# Mutations at an antibody interface with a cyclophilin-like protein

The starting design is an antibody Fv modelled against a cyclophilin TM1367-like domain-containing protein from Nitrososphaerota. It sits across a short helix and the neighbouring loops and strands. All structures and binding outcomes here are computed, not measured.

Target sequence: MLLINQQINSDIEINLQLDMTWSNPNSVSRIHVLLEAGGKGKILLELVRHLSPITFSNIIKKMPISGRLHFMEHKIGYVETGVTVGAEKQKSTFKRGDLGFMVSNGSICIVLQDTNGINMNHIGRCIEDPLLLESIESGEIIFIKRDSR

Starting design: VH: DVQLQESGPSLVKPSQTLSLTCSVTGDSINTGFWSWIRKFPGNRLEYMGYVLAKGRTDYNPSLKSRISITRDTSKNQYYLDLNSVTTEDTATYYCANLQDAYWGQGTLVTVSA VL: DIVLTQSPATLSVTPGNSVSLSCRASQSVDGFLHWYQQKSHESPRLLIKYASTLESGIPSRFRGRGRGTRFRLSINSVETEDFGMYFCQQRRNSIATFGGGTKLEIK

The predicted pose of the binder on its target:
């Protein structure tokens, strides 16, 4: 199993993550998450613990999350989660496909266009193209759940 | 089964508008995004743009002054209009949904006097 | 705009041998890089999505890898049906771009 993974992913970050876990008791963890938009499809996301560990843990504890999708200036889609955490390793520059957590309204945010000047806890990335979100009406219910595959 | 089928003229004169229709069966264009792509002689592919079910579009900047992509959800069709064509617009035109990997069979459009 | 450069332009191979095709992006596309095959008189066929995910129905001899600006498509033990054009496509931006292609032909 490990040899197969190393051969397939010899230059890929996954092998480096596995190698680092034996040296750090709070090992870096990545989880796959599905964002489901009713009959309109699914988007695979990745949450990354080391980007914002406290935010990560609180989001996972709250899953599955359902909420209404809203948009900010066509740049960010967001879903209020009911999670309350403070600022954590915030940054203000994000690229399309980044995931952030907006502290002011407790929202998971999906960055749809490169943006600067919006402070968020950085929490992960889209694995799949987030363009699907732009076909969804504001206020439509979406689900965010751990990928159990 | 989902099928996309291009239709329209195979010959267009320079300076005219090239107009193509994509007919979609087996799925609804009420969701997702619906694209036009063309392949030039010499095998170069160019993404032209897309339309969302709600009518929002985005276009390749090289075509932005000449292109319009529209849709009619009641007919389950979407359309390409390319204005002021030249012989350089001779290509095989494909309609496609890249998210679900559906492609039409393509239609060759020749621009010639 | 993000430019994709594919190399080599033409790759000649004897069936049964393995090949690797390269695609380089002018700026990072993260994992938003896809591979298509196009045979003569056919529409493009998606092989690999998101750099490394095999599309349903595609033989496992096809493998994609890479992230950021450097990507490769490998074909283990090329079969006669594999000859044709191969294109990489990025969708990091909402307007996709394609590489110039690699022609895979019989040696």
């Amino acid at each position: 199993m490990l040899l197969i993974n190393q051969q397939i992913n010899s230059d890929i970050e996954i092998n480096l993550q596995l190698d680092m876990t034996w040296s750090n008791p709070n090992s870096v963890s990545r989880i796959h998450v599905l964002l489901e938009a009713g009959g309109k499809g699914k988007i695979l996301l990745e949450l990354v613990r080391h980007l914002s560990p406290i935010t990560f843990s609180n989001i996972i504890k709250k899953m599955p999350i359902s909420g209404r999708l809203h948009f900010m200036e066509h740049k960010i889609g967001y879903v209020e989660t009911g999670v309350t955490v403070g600022a954590e390793k915030q940054k203000s520059t994000f690229k399309r496909g980044d995931l952030g957590f907006m502290v002011s309204n407790g929202s998971i945010c999906i960055v749809l266009q490169d943006t600067n000047g919006i402070n968020m806890n950085h929490i992960g990335r889209c694995i799949e193209d987030p363009l699907l979100l732009e076909s969804i009406e504001s206020g439509e219910i979406i689900f965010i759940k751990r990928d159990s595959r | 089964d989902v099928q996309l089928q291009e239709s329209g003229p195979s010959l267009v004169k320079p300076s005219q508008t090239l107009s193509l229709t994509c007919s979609v069966t087996g799925d609804s264009i009420n969701t997702g995004f619906w694209s036009w792509i063309r392949k030039f002689p010499g095998n170069r592919l160019e993404y032209m743009g897309y339309v969302l079910a709600k009518g929002r579009t985005d276009y390749n900047p090289s075509l932005k002054s000449r292109i319009s992509i529209t849709r009619d959800t009641s007919k389950n069709q979407y359309y390409l209009d390319l204005n002021s064509v030249t012989t350089e617009d001779t290509a095989t035109y494909y309609c496609a949904n890249l998210q679900d990997a559906y492609w039409g069979q393509g239609t060759l459009v020749t621009v010639s006097a | 705009d993000i430019v994709l450069t594919q190399s080599p332009a033409t790759l000649s191979v004897t069936p049964g041998n393995s090949v690797s095709l390269s695609c380089r992006a002018s700026q990072s596309v993260d994992g938003f890089l896809h591979w298509y095959q196009q045979k003569s008189h056919e529409s493009p066929r998606l092989l690999i999505k998101y750099a490394s995910t095999l599309e349903s129905g595609i033989p496992s001899r096809f493998r994609g890898r890479g992230r950021g600006t450097r990507f490769r498509l490998s074909i283990n033990s090329v079969e006669t049906e594999d000859f044709g054009m191969y294109f990489c496509q990025q969708r990091r931006n909402s307007i996709a771009t394609f590489g110039g292609g690699t022609k895979l032909e019989i040696k």

Binder residues are marked HC (heavy chain) or LC (light chain), and unmarked residues belong to the target. Numbering is sequential along each chain.

HC Phe33, HC Gln99 and HC Leu52 rest against Leu131, Leu132 and Glu134 of the helix, respectively. HC Arg56 forms a salt bridge with Glu134, HC Lys54 hydrogen-bonds to the Ile136 backbone, and HC Thr31 meets Lys40. LC Phe32 and LC Tyr50 cover the acidic loop residues Glu128 and Asp129, while LC Arg92 lies against Lys95 and Arg96 in a basic loop.

## The light chain and the charged loops

Round 1 tests LC Arg92→Asp, which our calculations indicate strongly disfavors complex formation. The arginine lies along Lys95 and Arg96 and hydrogen-bonds to the Arg96 backbone, whereas the variant has no reliable pose. An acid looks complementary to this loop, but the long side chain's packing and hydrogen bonding may outweigh charge matching.

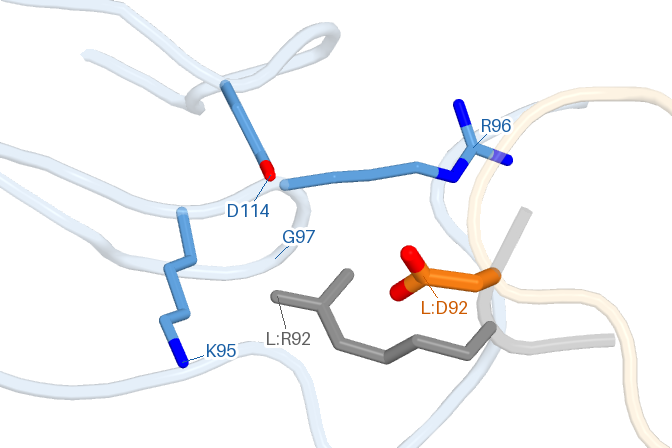
LC Arg92→Asp is overlaid on the earlier pose near Lys95 and Arg96, with the old side chain gray, the new one orange and target residues blue. Only one of the repeated predictions is pictured each time, with dashes for its possible hydrogen bonds; only those that persist from model to model count as bonds in the text.

In round 2, the LC Arg92→Lys variant shows greatly reduced predicted binding. It keeps the positive charge yet cannot be placed with confidence. This suggests a role for arginine's flat guanidinium group, which offers more hydrogen bonds than lysine's amine.

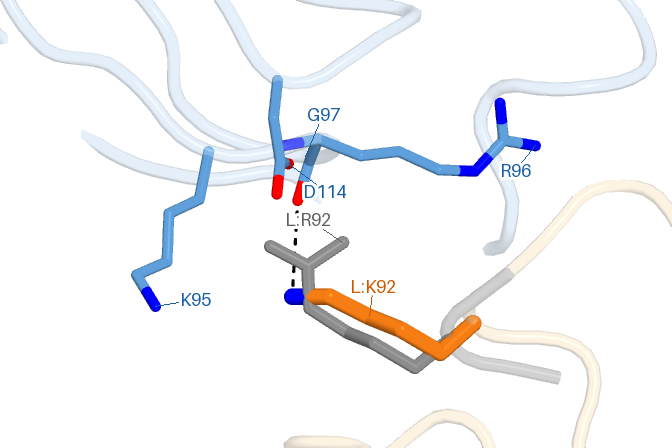
LC Arg92→Lys is shown with Lys95, Arg96 and Asp114.

Round 3 pairs LC Asp30→Ser with LC Tyr50→Phe, and the computed effect on binding, against the best design so far, is a large reduction. LC Asp30 only grazes Arg125, while LC Tyr50 hydrogen-bonds to the Asp129 backbone. Losing the tyrosine hydroxyl is a plausible cause, but no dependable pose emerges and neither mutation is tested alone.

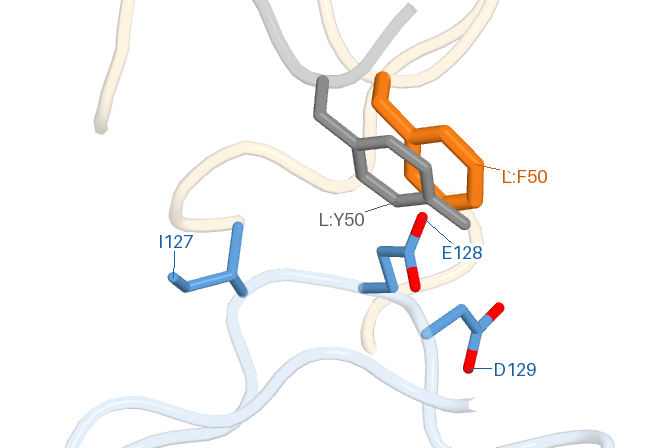
LC Tyr50→Phe is shown with Ile127, Glu128 and Asp129.

## The helix and its flanks

Round 4 introduces HC Leu52→Glu, and predicted binding deteriorates sharply. The leucine rests on Glu134, so the mutation would put one carboxylate beside another. Repulsion and lost nonpolar contact could both explain the variant's uncertain placement.

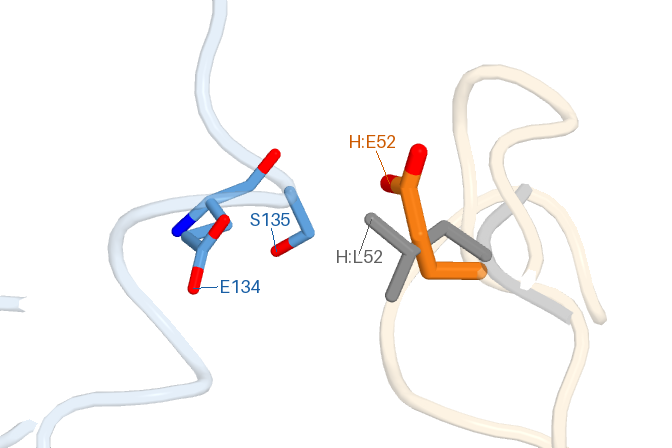
HC Leu52→Glu is overlaid on the earlier pose near Glu134 and Ser135.

With HC Phe33→His and LC Phe32→Thr in round 5, affinity is expected to fall steeply. The HC ring contacts Leu131, and the LC ring spans Cys126, Glu128 and Asp129. The smaller, more polar replacements give no convincing complex, perhaps through lost packing at either site.

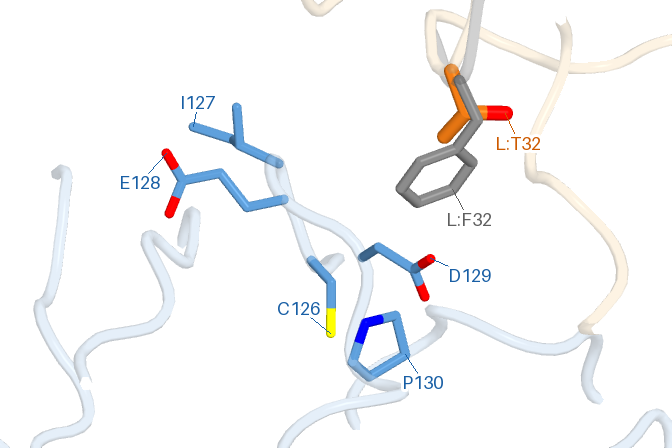
LC Phe32→Thr is overlaid on the earlier pose near Cys126, Glu128 and Asp129.

Round 6 combines HC Phe33→Ala with HC Leu98→Asp, and our calculations indicate that the pair favors complex formation. HC Ala33 still touches Leu131, while HC position 98 has no consistent target contact before or after. HC Leu52 now also reaches Leu131, and HC Lys54 gains Ser135. LC Arg92 loses a hydrogen bond from its own backbone to Arg96, but also escapes that residue's nearby positive charge. Removing the ring may let the heavy chain settle against the helix, although neither mutation can be credited separately. Both are carried forward.

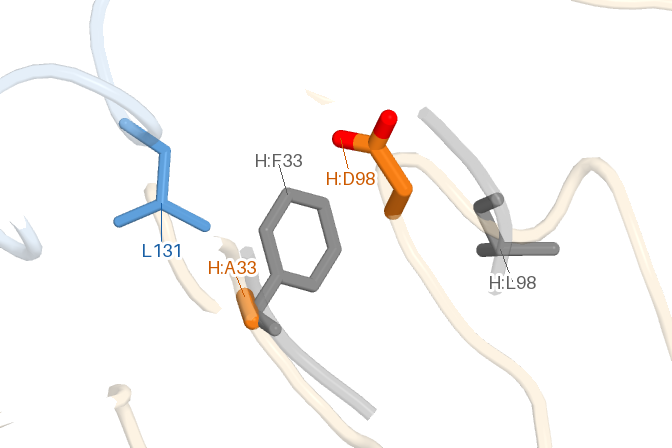
HC Phe33→Ala and HC Leu98→Asp are shown with Leu131.

In round 7, the HC Leu52→Ala variant shows much weaker modelled binding than this new best design. Leucine now spans Leu131 and Glu134, and shortening it leaves the pose unresolved. Since alanine adds no charge, the nonpolar bulk itself appears to matter.

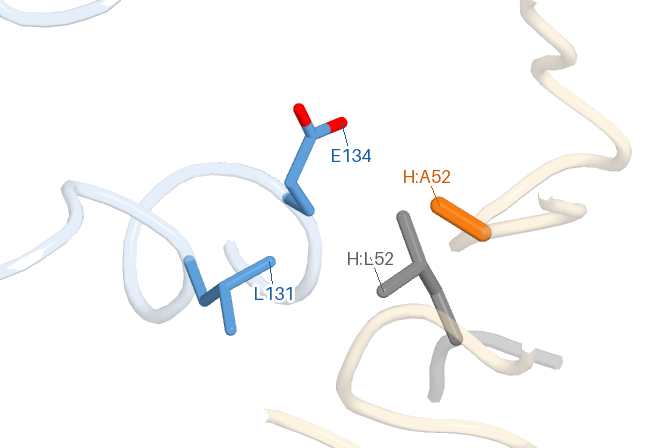
HC Leu52→Ala is shown with Leu131 and Glu134.

The predicted effect of HC Lys54→His in round 8 is roughly neutral. Lysine runs along Glu134 to Glu137 and hydrogen-bonds to the backbones of Glu134 and Ile136, while histidine keeps only the packing against Ser135 and Glu137. Those bonds may bring little net benefit, perhaps because water competes for them. The lysine is retained.

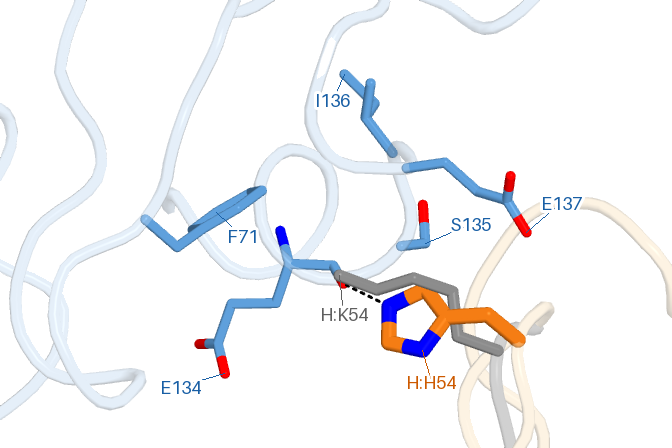
HC Lys54→His is shown with Glu134, Ser135, Ile136 and Glu137.

## Contacts around Asp129 and Glu134

Round 9 tests LC Tyr50→Arg, and computed binding deteriorates severely. Tyrosine covers Glu128 and Asp129 and bonds to the latter's backbone. Arginine complements their charge but yields no trustworthy pose, suggesting that ring shape and hydrogen-bond geometry count for more here.

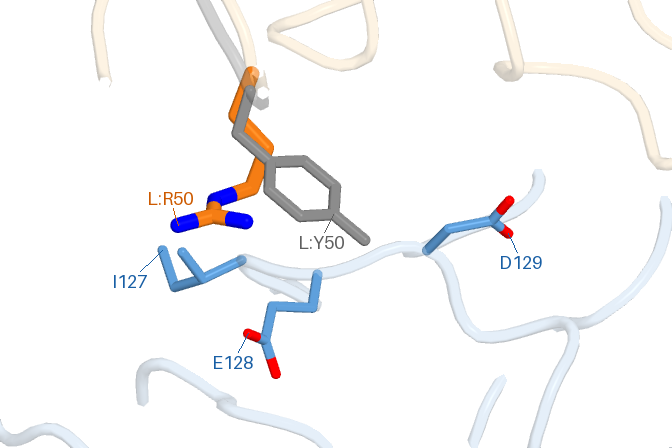
LC Tyr50→Arg is shown with Ile127, Glu128 and Asp129.

With HC Arg56→Trp and LC Arg92→Phe in round 10, affinity is predicted to decrease greatly. In the best design so far, these arginines form salt bridges with Glu134 and Asp114, respectively. Aromatic rings can supply neither bridge, which may explain the poorly defined complex, though the two effects cannot be separated.

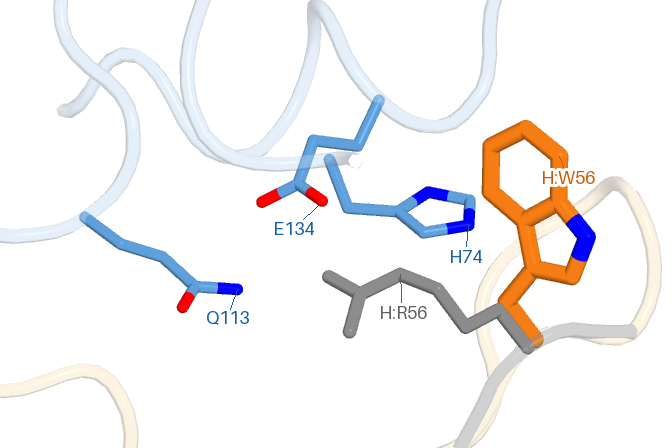
HC Arg56→Trp is overlaid on the earlier pose near His74, Gln113 and Glu134.

Round 11 joins LC Arg91→His with LC Ser94→Trp, which our calculations indicate strongly disfavors complex formation. LC Arg91 forms a salt bridge with Asp129, and LC Ser94 just brushes Arg96. The variant has no settled pose. A shorter, mostly neutral histidine could break the bridge, the tryptophan could crowd the basic loop, or both.

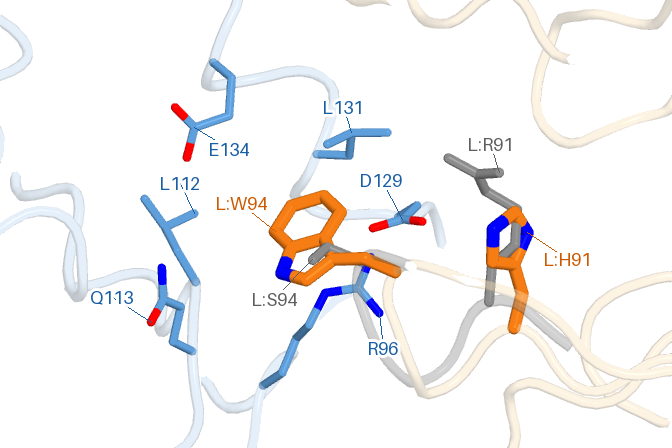
LC Arg91→His and LC Ser94→Trp are shown with Arg96, Asp129 and Leu131.

In round 12, the variant with HC Leu52→Gln and HC Asp100→Glu shows far lower predicted binding. HC Asp100 has no persistent target contact, so a polar amide replacing leucine against Leu131 and Glu134 is the likelier cause. Without a reliable pose, an indirect effect of HC Glu100 remains possible.

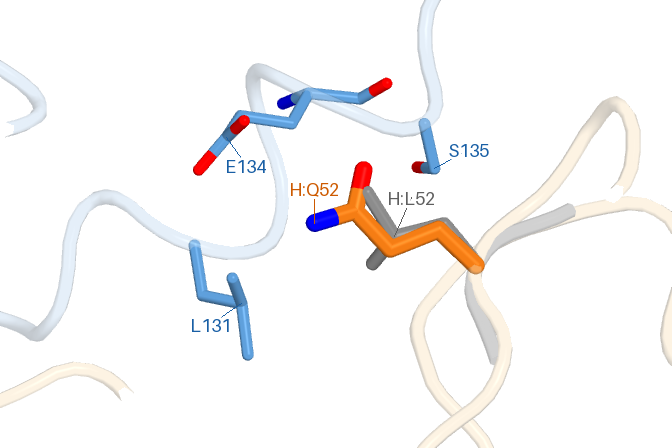
HC Leu52→Gln is overlaid on the earlier pose near Leu131 and Glu134.

## The heavy chain near Lys40

Round 13 makes HC Thr31→Asn and HC Gln99→Glu, and the modelled effect on binding is a large reduction. Beforehand, the threonine contacts Lys40 and the glutamine lightly touches Asp129; afterwards, the binder's placement is uncertain. A new negative charge near Asp129 may be repelled, but the asparagine could also contribute.

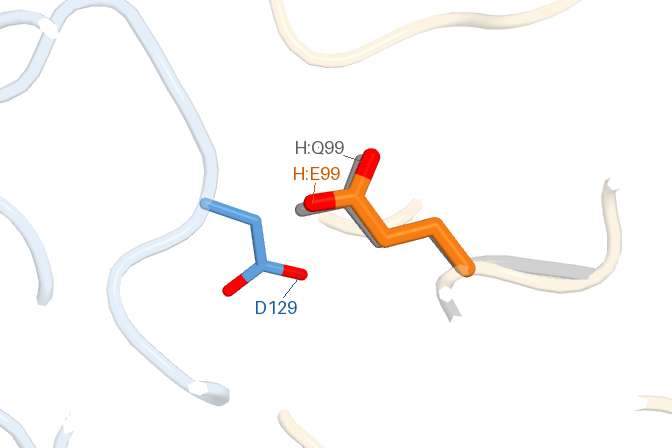
HC Gln99→Glu is overlaid on the earlier pose near Asp129.

For HC Thr31→Val in round 14, predicted binding holds about steady. Valine is similar in shape but lacks the hydroxyl, and its contact with Lys40 is fainter. The hydroxyl therefore seems dispensable, though the mutation is not kept.

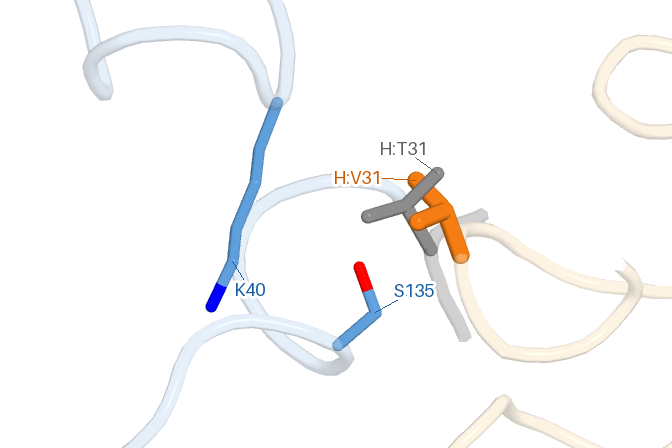
HC Thr31→Val is shown with Lys40 and Ser135.

With HC Thr31→Phe in round 15, affinity is expected to increase. The ring keeps the Lys40 contact and extends to Leu132 and Ser135 on the helix. Given the neutral result with valine, the gain probably reflects added reach and surface more than nonpolar character alone. This mutation is carried forward.

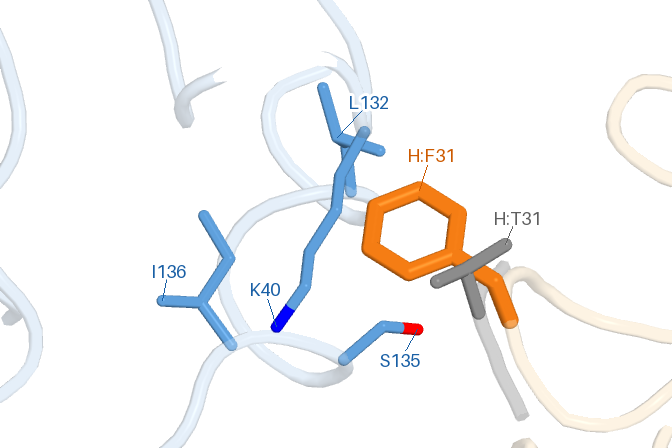
HC Thr31→Phe is shown with Lys40, Leu132 and Ser135.

## The helix face and the adjoining loops

Round 16 tests HC Leu52→Arg, which our calculations indicate heavily disfavors complex formation. Arginine could in principle pair with Glu134, yet no credible pose results. As with the other replacements here, losing leucine's nonpolar fit against the helix is the simplest explanation.

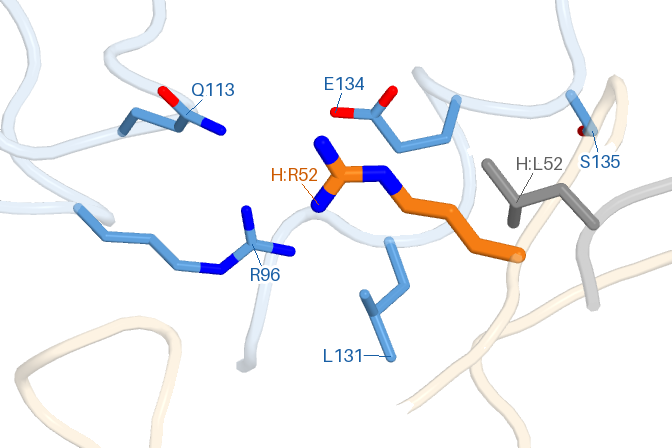
HC Leu52→Arg is shown with Arg96, Leu131 and Glu134.

In round 17, the variant with LC Tyr50→Val and LC Arg92→Lys shows sharply reduced computed binding. The pose shifts, and LC Val50 touches Ile127, giving up the tyrosine's packing and hydrogen bond at Glu128 and Asp129. LC Lys92 loses the Lys95 contact, bonds through its own backbone to Arg96 and forms a salt bridge with Asp114. Elsewhere, LC Asp30 pairs with Lys95, HC Phe31 trades Ser135 for Ile43, HC Lys54 loses its bond to Ile136, and HC Arg56 leaves His74. The new contacts apparently do not make up for those lost.

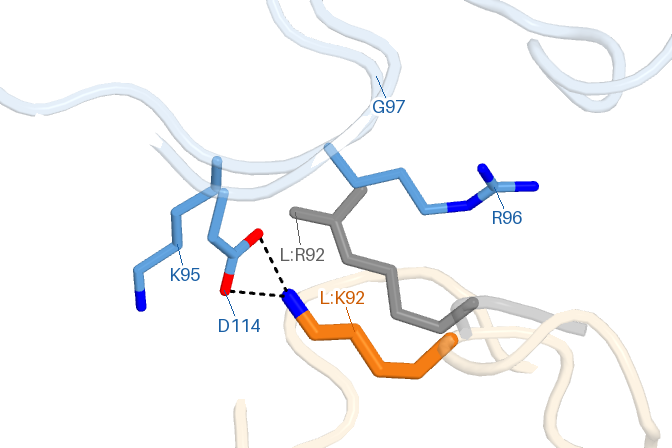
LC Arg92→Lys is shown with Lys95, Arg96 and Asp114.

## The resulting interface

The best design overall comes from round 15 and carries HC Thr31→Phe, HC Phe33→Ala and HC Leu98→Asp. It is predicted to bind far better than the start, with a confidently modelled interface.

Final design: VH: DVQLQESGPSLVKPSQTLSLTCSVTGDSINFGAWSWIRKFPGNRLEYMGYVLAKGRTDYNPSLKSRISITRDTSKNQYYLDLNSVTTEDTATYYCANDQDAYWGQGTLVTVSA VL: DIVLTQSPATLSVTPGNSVSLSCRASQSVDGFLHWYQQKSHESPRLLIKYASTLESGIPSRFRGRGRGTRFRLSINSVETEDFGMYFCQQRRNSIATFGGGTKLEIK

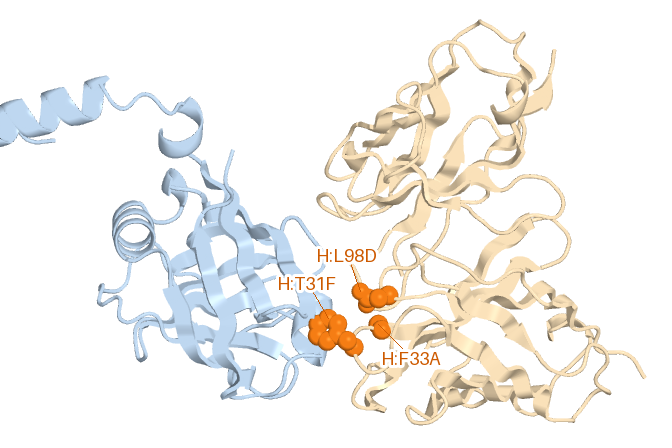
The final complex shows the target in pale blue, the binder in pale orange, and the side chains that differ from the start as orange spheres.

Along the helix, the predictions favor well-fitted nonpolar side chains: HC Leu52 against Leu131 and Glu134, and HC Phe31 reaching Lys40, Leu132 and Ser135. The small HC Ala33 is favored together with HC Asp98, while HC position 54 accepts either lysine or histidine.

At the loops, they favor LC Tyr50 over Glu128 and Asp129, and LC Arg92 along Lys95 and Arg96, each hydrogen-bonding to the target backbone. They also support keeping the LC Phe32 ring and the salt bridges from LC Arg91 to Asp129 and HC Arg56 to Glu134, though that evidence comes only from paired mutations.

The predictions argue against small, polar or charged residues at HC position 52, and against choosing side chains by opposite charge alone. On this target, they favor preserving close packing and extending it where there is room.